# Editing a nanobody against a DUF721 domain-containing protein

The starting design is a 122-residue nanobody (VHH) that sits against a helical stretch of a DUF721 domain-containing protein from Acidimicrobiales.

Target sequence: MPWTPLPDPNGPPPTNLGDVLPLVVEGLGAPSVDVLVLVHERWPEVVGEEVAGHARPLGIDGSTLKVAAESPTWASHIRWSEAEIVARLSVLLGRDEVSSVAVRVARN

Starting nanobody: QLQLVESGGGLVQAGGSLRLSCTASGFYNEAGWFRQGPGKEREFVASIRIDDGSTYYADSVKGRFTISRDNAKNTLYLQMNSLKSEDTAVYYCATREERPVGEGRIVRKVYWGKGTRVTVSS

This is the structural model for those sequences.
């Protein structure tokens, strides 16, 4: 995905979904498909191995990653780690799209 | 300019105790202790909320470590009991600022001390 717009053999070249979605989403403030996929599939790389088993992603709202932590202690850990989580996402994506983390305590 | 100065580190035998201190010109919304062991990432140890005194501990230290502070001295403490070799690390004092700046934006910044070394011998 990072290098290709592949032509759509049945339609105009810009209809490749993977190539178009980031442009449209970026312009409207909604998260790109890459960010949603990365958050759900690479969660331990996003929040760190220690946190990953004690928190889960709720989604992305604008540029804010929403997180549910299993306890107030794990919510505190995530608050202290916001800058690292944002930095990890920027590295994993190769761009700055998420700028903050919001956390709440939630049961499973 | 905020400065955080840790002290109290040293060499201690497993099962022993040590008290770390952190003196600062002030603490923002939350203050805490972090540690970085050899070849490891920096990890959360404990924190205390300045407004209501609520405390939070990593599972690996719960029951053995106690965070506290003395408002009159602007000092944060970490009492470490029943020390284990895996507690060997550089311990960092930190404080976290959370300040609204308008238009729904919040500045969040963490200020770090230089660290104090704790070595637990087996």

All structures and binding changes here come from computation, not from lab measurements. Numbering is sequential along each chain rather than by an antibody scheme, and residues are the binder's unless marked as the target's.

In the starting pose, E30, F34, S47, A94, R96 and V110 surround target W80. Nearby, F44 rests on target H77, and Y56 lies across target P72, T73 and S76. Salt bridges join E30 to target R79, R42 to target E84, and R108 to target E82. Like charges also meet, with R96 near target R79 and E43 near target E50.

Each round edits the best design so far, called the reference, and is judged against it.

## Round 1: R49I + E103G

Neither R49 nor E103 has a steady contact with the target. For the R49I + E103G variant, predicted binding stays about the same, and the edits are not kept.

I49 only grazes target R79, and G103 makes no lasting contact, so both original side chains seem dispensable here.

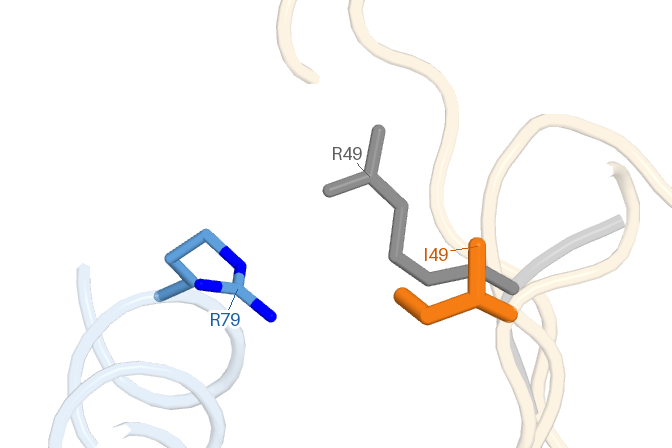
R49I beside target R79, with the old side chain in gray, the new one in orange and the target's residues in blue. Each close-up shows one of several predicted models, with close polar atoms joined by dashes; the text follows the consensus of the predictions, so the two can differ.

## Round 2: E30Y

E30 hydrogen-bonds to target S76 and W80, lies against that tryptophan and forms a salt bridge with target R79. As a variant of the reference, E30Y is predicted to be a weaker binder, and it is dropped.

No reliable pose emerges. Tyrosine is bulkier and uncharged, so it probably cannot reproduce the carboxylate's polar network.

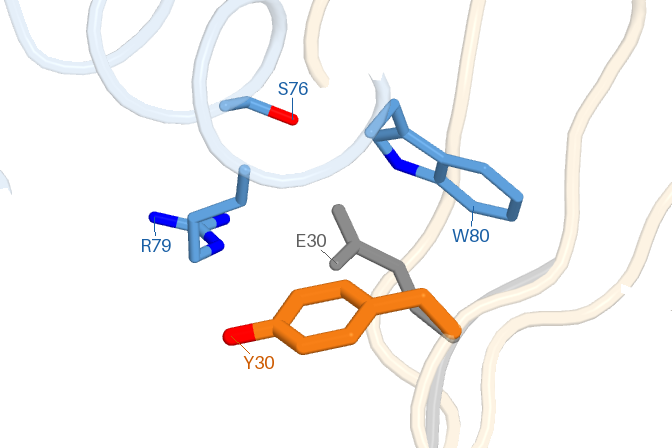
E30Y laid onto the earlier pose, with target S76, R79 and W80.

## Round 3: S47N + R108H

S47 hydrogen-bonds to target S76 and touches target W80, while R108 lies against target E82 and pairs with its charge. S47N + R108H compromises predicted affinity, so the starting design remains the reference.

The variant cannot be placed with confidence. Asparagine may crowd the serine's site, and a shorter, mostly neutral histidine may lose the salt bridge. Either edit could be responsible.

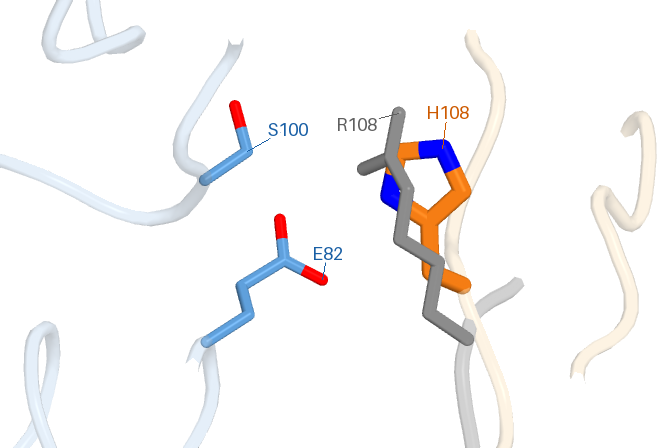
R108H with target E82 and S100.

## Round 4: R96Q

R96 lies against target R79 and W80 and hydrogen-bonds to the backbone of target R79, bringing the arginines' positive charges close together. For the R96Q variant, predicted binding improves greatly, and it becomes the reference.

Q96 keeps the packing but gives up the hydrogen bond. Elsewhere, F44 reaches target W80, R105 hydrogen-bonds to target S63, R108 settles against target R79, and E43 is no longer close to target E50. The likely explanation is that relieving charge repulsion is worth more than the lost bond.

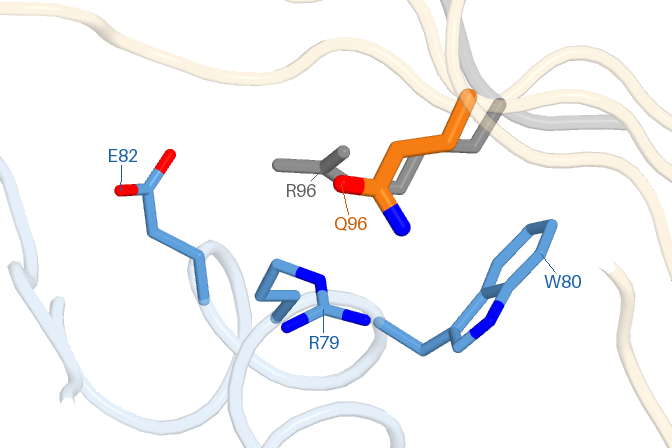
R96Q with target R79, W80 and E82.

## Round 5: I106T

I106 only brushes target E82 and S100. The I106T variant is expected to bind about as well as the reference, and it is not carried forward.

T106 makes the same glancing contacts, which suggests that the hydrophobic side chain adds little. The bond from R105 to target S63 disappears at no evident cost.

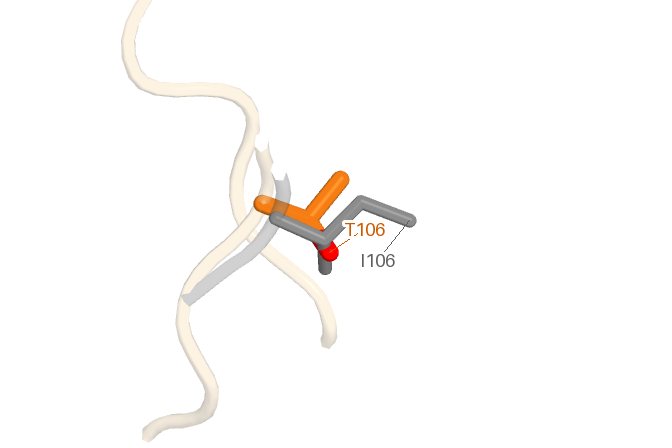
I106T, with no target residue close enough to be drawn.

## Round 6: A94I

A94 sits directly against target W80. The A94I edit severely compromises predicted affinity and is rejected.

There is no dependable pose to inspect. A methyl group probably fits the space beside the indole ring, whereas branched isoleucine would compete with the ring for room.

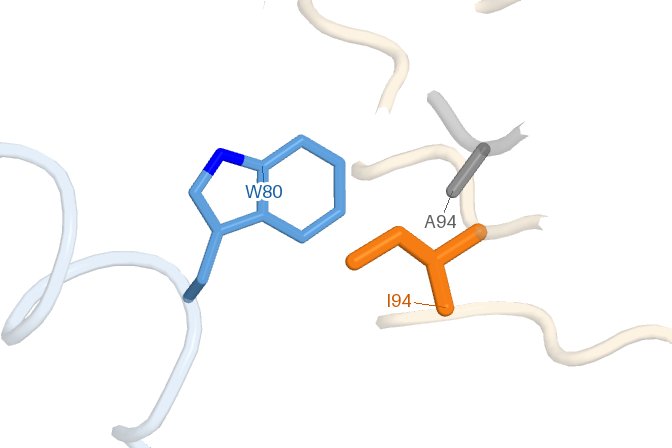
A94I with target W80.

## Round 7: G32V + T95V

G32 and T95 each make only marginal contact with target W80. For the G32V + T95V variant, computed binding deteriorates sharply, so the reference stands.

Its placement is uncertain. V32 may take up space that glycine leaves for target W80, while V95 keeps threonine's shape but loses its hydroxyl. Their effects cannot be separated.

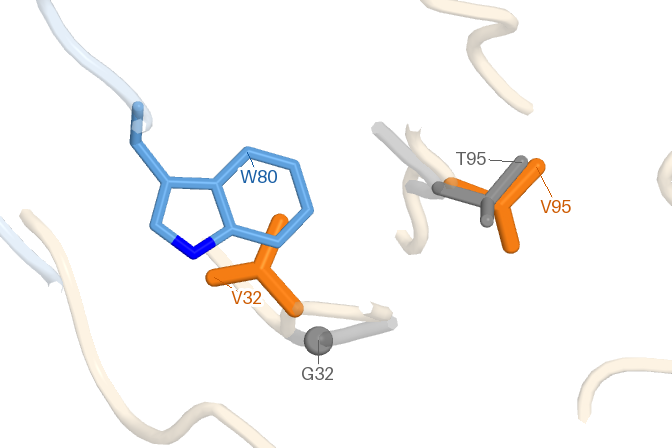
G32V + T95V laid onto the earlier pose, with target W80.

## Round 8: I50W + Q96L

I50 has no steady target contact, and Q96 rests against target R79 and W80. As a variant of the reference, I50W + Q96L is predicted to be a stronger binder, and both edits are carried forward.

L96 touches the same residues as Q96, while W50 finds no lasting partner on the target. Leucine plausibly suits the indole and the aliphatic part of the arginine better than glutamine does. Neither edit is tried alone, though, so an indirect contribution from W50 remains possible.

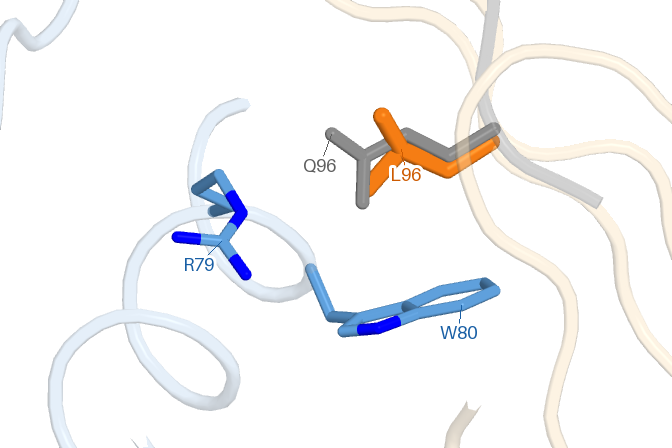
Q96L with target R79 and W80.

## Round 9: L96W

L96 is nestled against target R79 and W80. The L96W edit cuts predicted affinity steeply, and leucine stays.

No trustworthy pose results. Since glutamine and leucine both fit, the likely trouble is the size and rigidity of tryptophan's ring system.

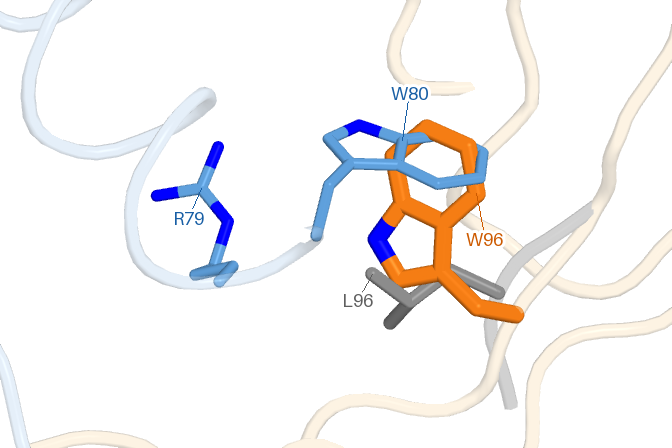
L96W laid onto the earlier pose, with target R79 and W80.

## Round 10: R108W

In the reference, R108 lies against target R79 and E82. It holds target E82 through a salt bridge and a hydrogen bond from its own backbone, and also bonds to the backbone of target V101. For the R108W variant, modelled binding is far weaker, and the edit is discarded.

The pose shifts. W108 touches target R79, E82 and V101 and keeps its backbone bond, while V107 gains contact with target E82. The extra packing apparently cannot replace the salt bridge and the hydrogen bond to target V101.

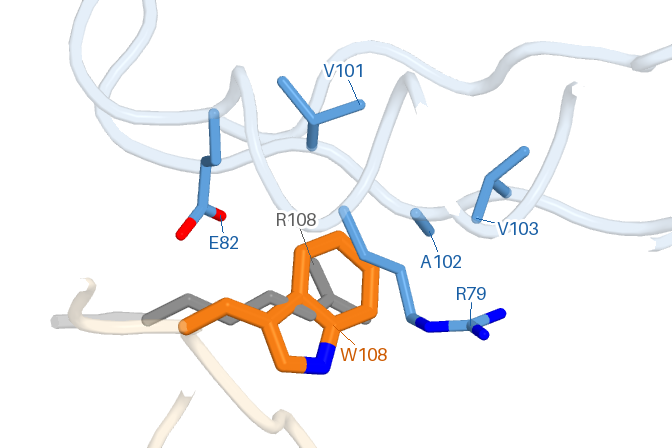
R108W with target R79, E82, V101, A102 and V103.

## Round 11: G32L + Y56F

G32 skims target W80, and Y56 covers target P72, T73 and S76. G32L + Y56F is predicted to make a much weaker binder than the reference, so neither edit is kept.

The variant has no well-defined pose. As in round 7, a side chain at position 32 may crowd target W80, but loss of the tyrosine hydroxyl could also matter.

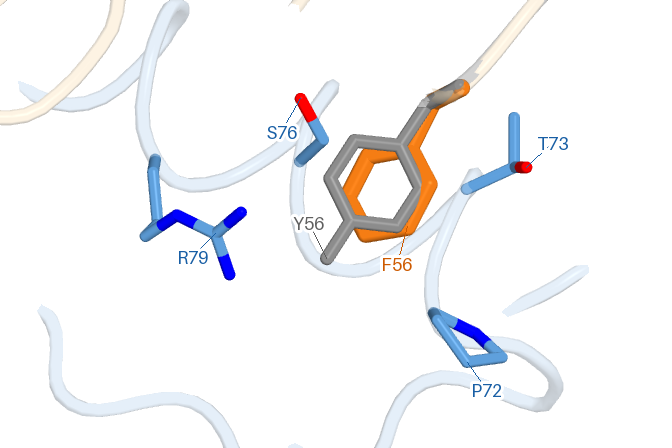
Y56F laid onto the earlier pose, with target P72, T73, S76 and R79.

## Round 12: E30F + R108Q

E30 bonds to target S76, R79 and W80, while R108 engages target R79, E82 and V101. Together, E30F + R108Q greatly reduce computed affinity, leaving the reference unchanged.

The new contacts cannot be read reliably. Each edit removes the charge behind a salt bridge, a plausible cause of the loss, although the share of each is unknown.

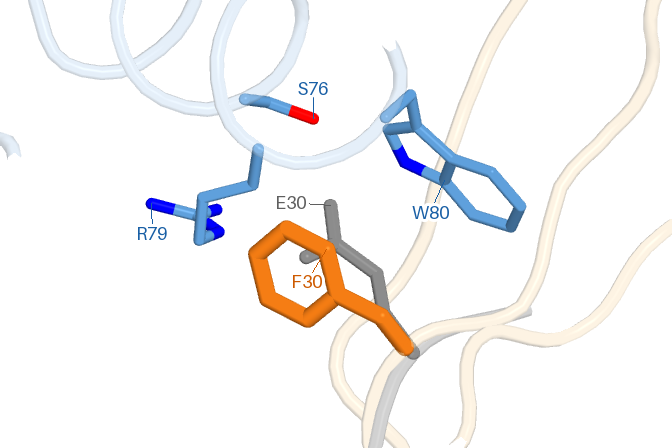
E30F laid onto the earlier pose, with target S76, R79 and W80.

## Round 13: E98D + R105G

E98 lightly touches target R79, and R105 hydrogen-bonds to target S63. For the E98D + R105G variant, predicted binding falls a long way, and the pair is dropped.

Neither new residue holds a target contact, the pose shifts, and F44 leaves target W80. The contacts do not fully explain so large a loss, since the bond to target S63 vanishes harmlessly in round 5. A change in the loop's shape or flexibility is one possibility.

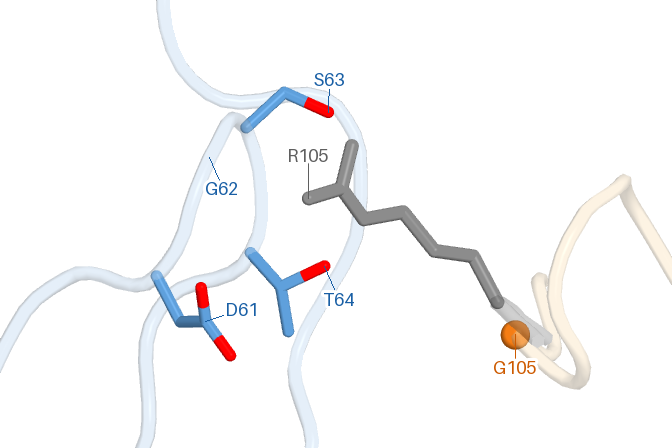
R105G with target D61, G62, S63 and T64.

## Round 14: E30L

E30 combines packing against target W80 with polar bonds to target S76, R79 and W80. As a variant of the reference, E30L is expected to be a far weaker binder, and it is set aside.

No convincing pose appears. Leucine is close to glutamate in size, which points to the missing carboxylate more than to crowding.

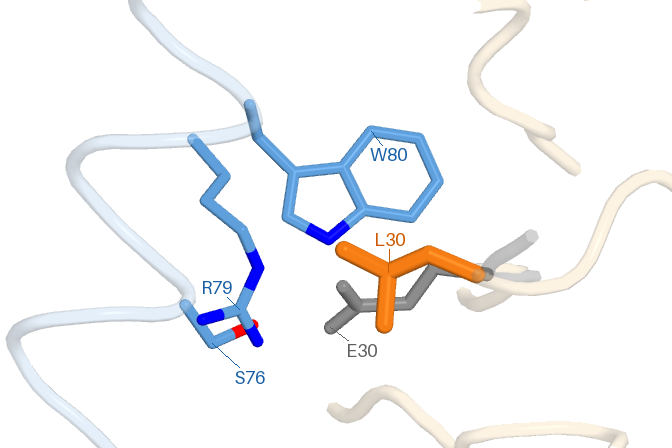
E30L laid onto the earlier pose, with target S76, R79 and W80.

## Round 15: E30I

This edit replaces the same glutamate, which links target S76, R79 and W80. E30I badly compromises predicted affinity, so E30 is retained.

In a shifted pose, I30 still touches target W80 but makes none of the polar bonds. R108 loses its backbone bond to target E82 and replaces R49 as the like charge near target R79, and R105 lets go of target S63. Hydrophobic contact alone seems unable to hold this region in register.

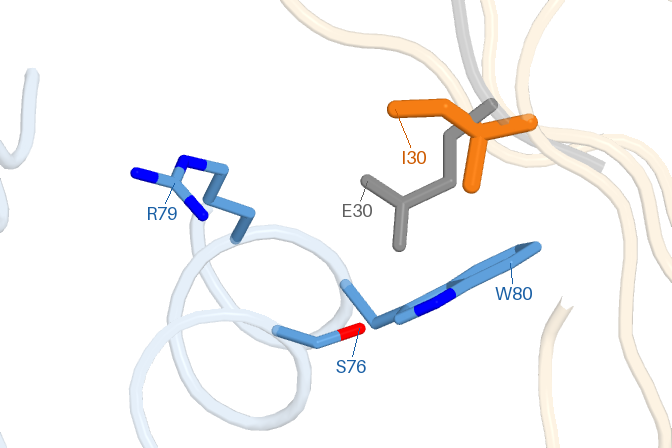
E30I with target S76, R79 and W80.

## Round 16: E30F + S47W

E30 and S47 both hydrogen-bond to target S76 and flank target W80, and E30 also pairs with target R79. For the E30F + S47W variant, modelled binding deteriorates drastically, and neither edit is adopted.

The binder's position is unresolved. Large aromatic rings here probably both remove polar bonds and overfill the site, though neither edit is tested alone.

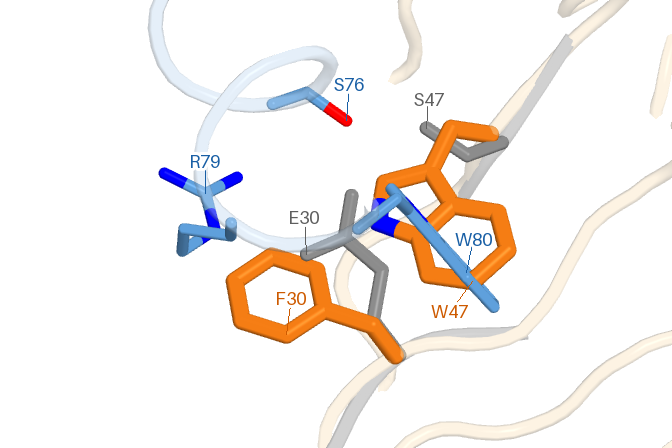
E30F + S47W laid onto the earlier pose, with target S76, R79 and W80.

## Round 17: V110M

V110 forms part of the surface around target W80. V110M is predicted to give a weaker binder than the reference, and valine stays.

M110 still meets target W80, but the pose shifts. The longer, more flexible methionine may not fit the original arrangement as well as compact valine.

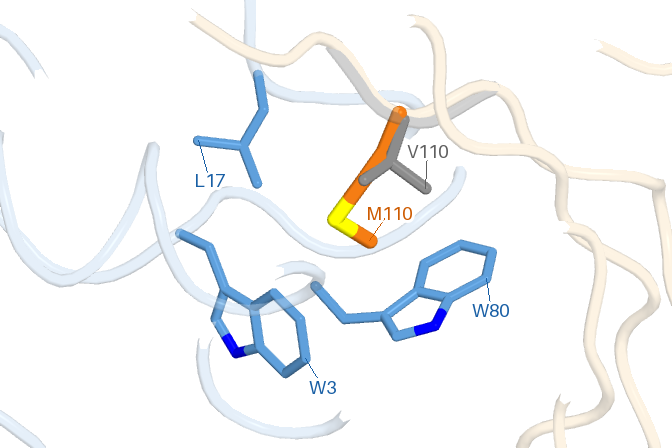
V110M with the old binder laid onto the new pose, showing target W3, L17 and W80.

## The resulting design

The best design overall comes from round 8: QLQLVESGGGLVQAGGSLRLSCTASGFYNEAGWFRQGPGKEREFVASIRWDDGSTYYADSVKGRFTISRDNAKNTLYLQMNSLKSEDTAVYYCATLEERPVGEGRIVRKVYWGKGTRVTVSS

It differs from the start by I50W + R96L, with position 96 changed by way of glutamine. Its predicted binding is far better than the starting design's, and its interface is modelled with confidence.

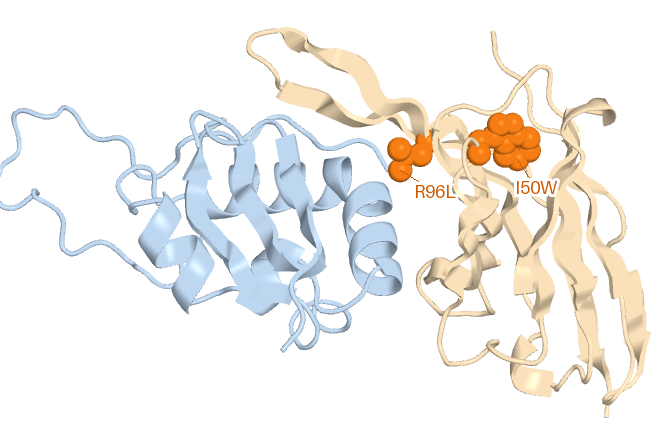
The whole final complex, with the target in pale blue, the binder in pale orange and the changed side chains, W50 and L96, as orange spheres.

## What this target wants from a binder

The predictions favor a close-fitting pocket for target W80, lined by E30, F34, F44, S47, A94, L96 and V110. Position 96 does best with a neutral, medium-sized side chain such as leucine or glutamine, probably because it also adjoins the positive charge of target R79. Extra bulk around the pocket is disfavored, as A94I, L96W and, less severely, V110M show.

They also favor complementary charges beside the pocket: glutamate at 30 for target S76, R79 and W80, and arginine at 108 for target E82 and the backbone of target V101. Keeping G32, S47, Y56, T95, E98 and R105 is prudent, although that evidence comes only from paired edits.

The things to avoid, by these predictions, are a positive charge at 96, crowding around target W80, and trading the salt bridges at 30 and 108 for hydrophobic contact.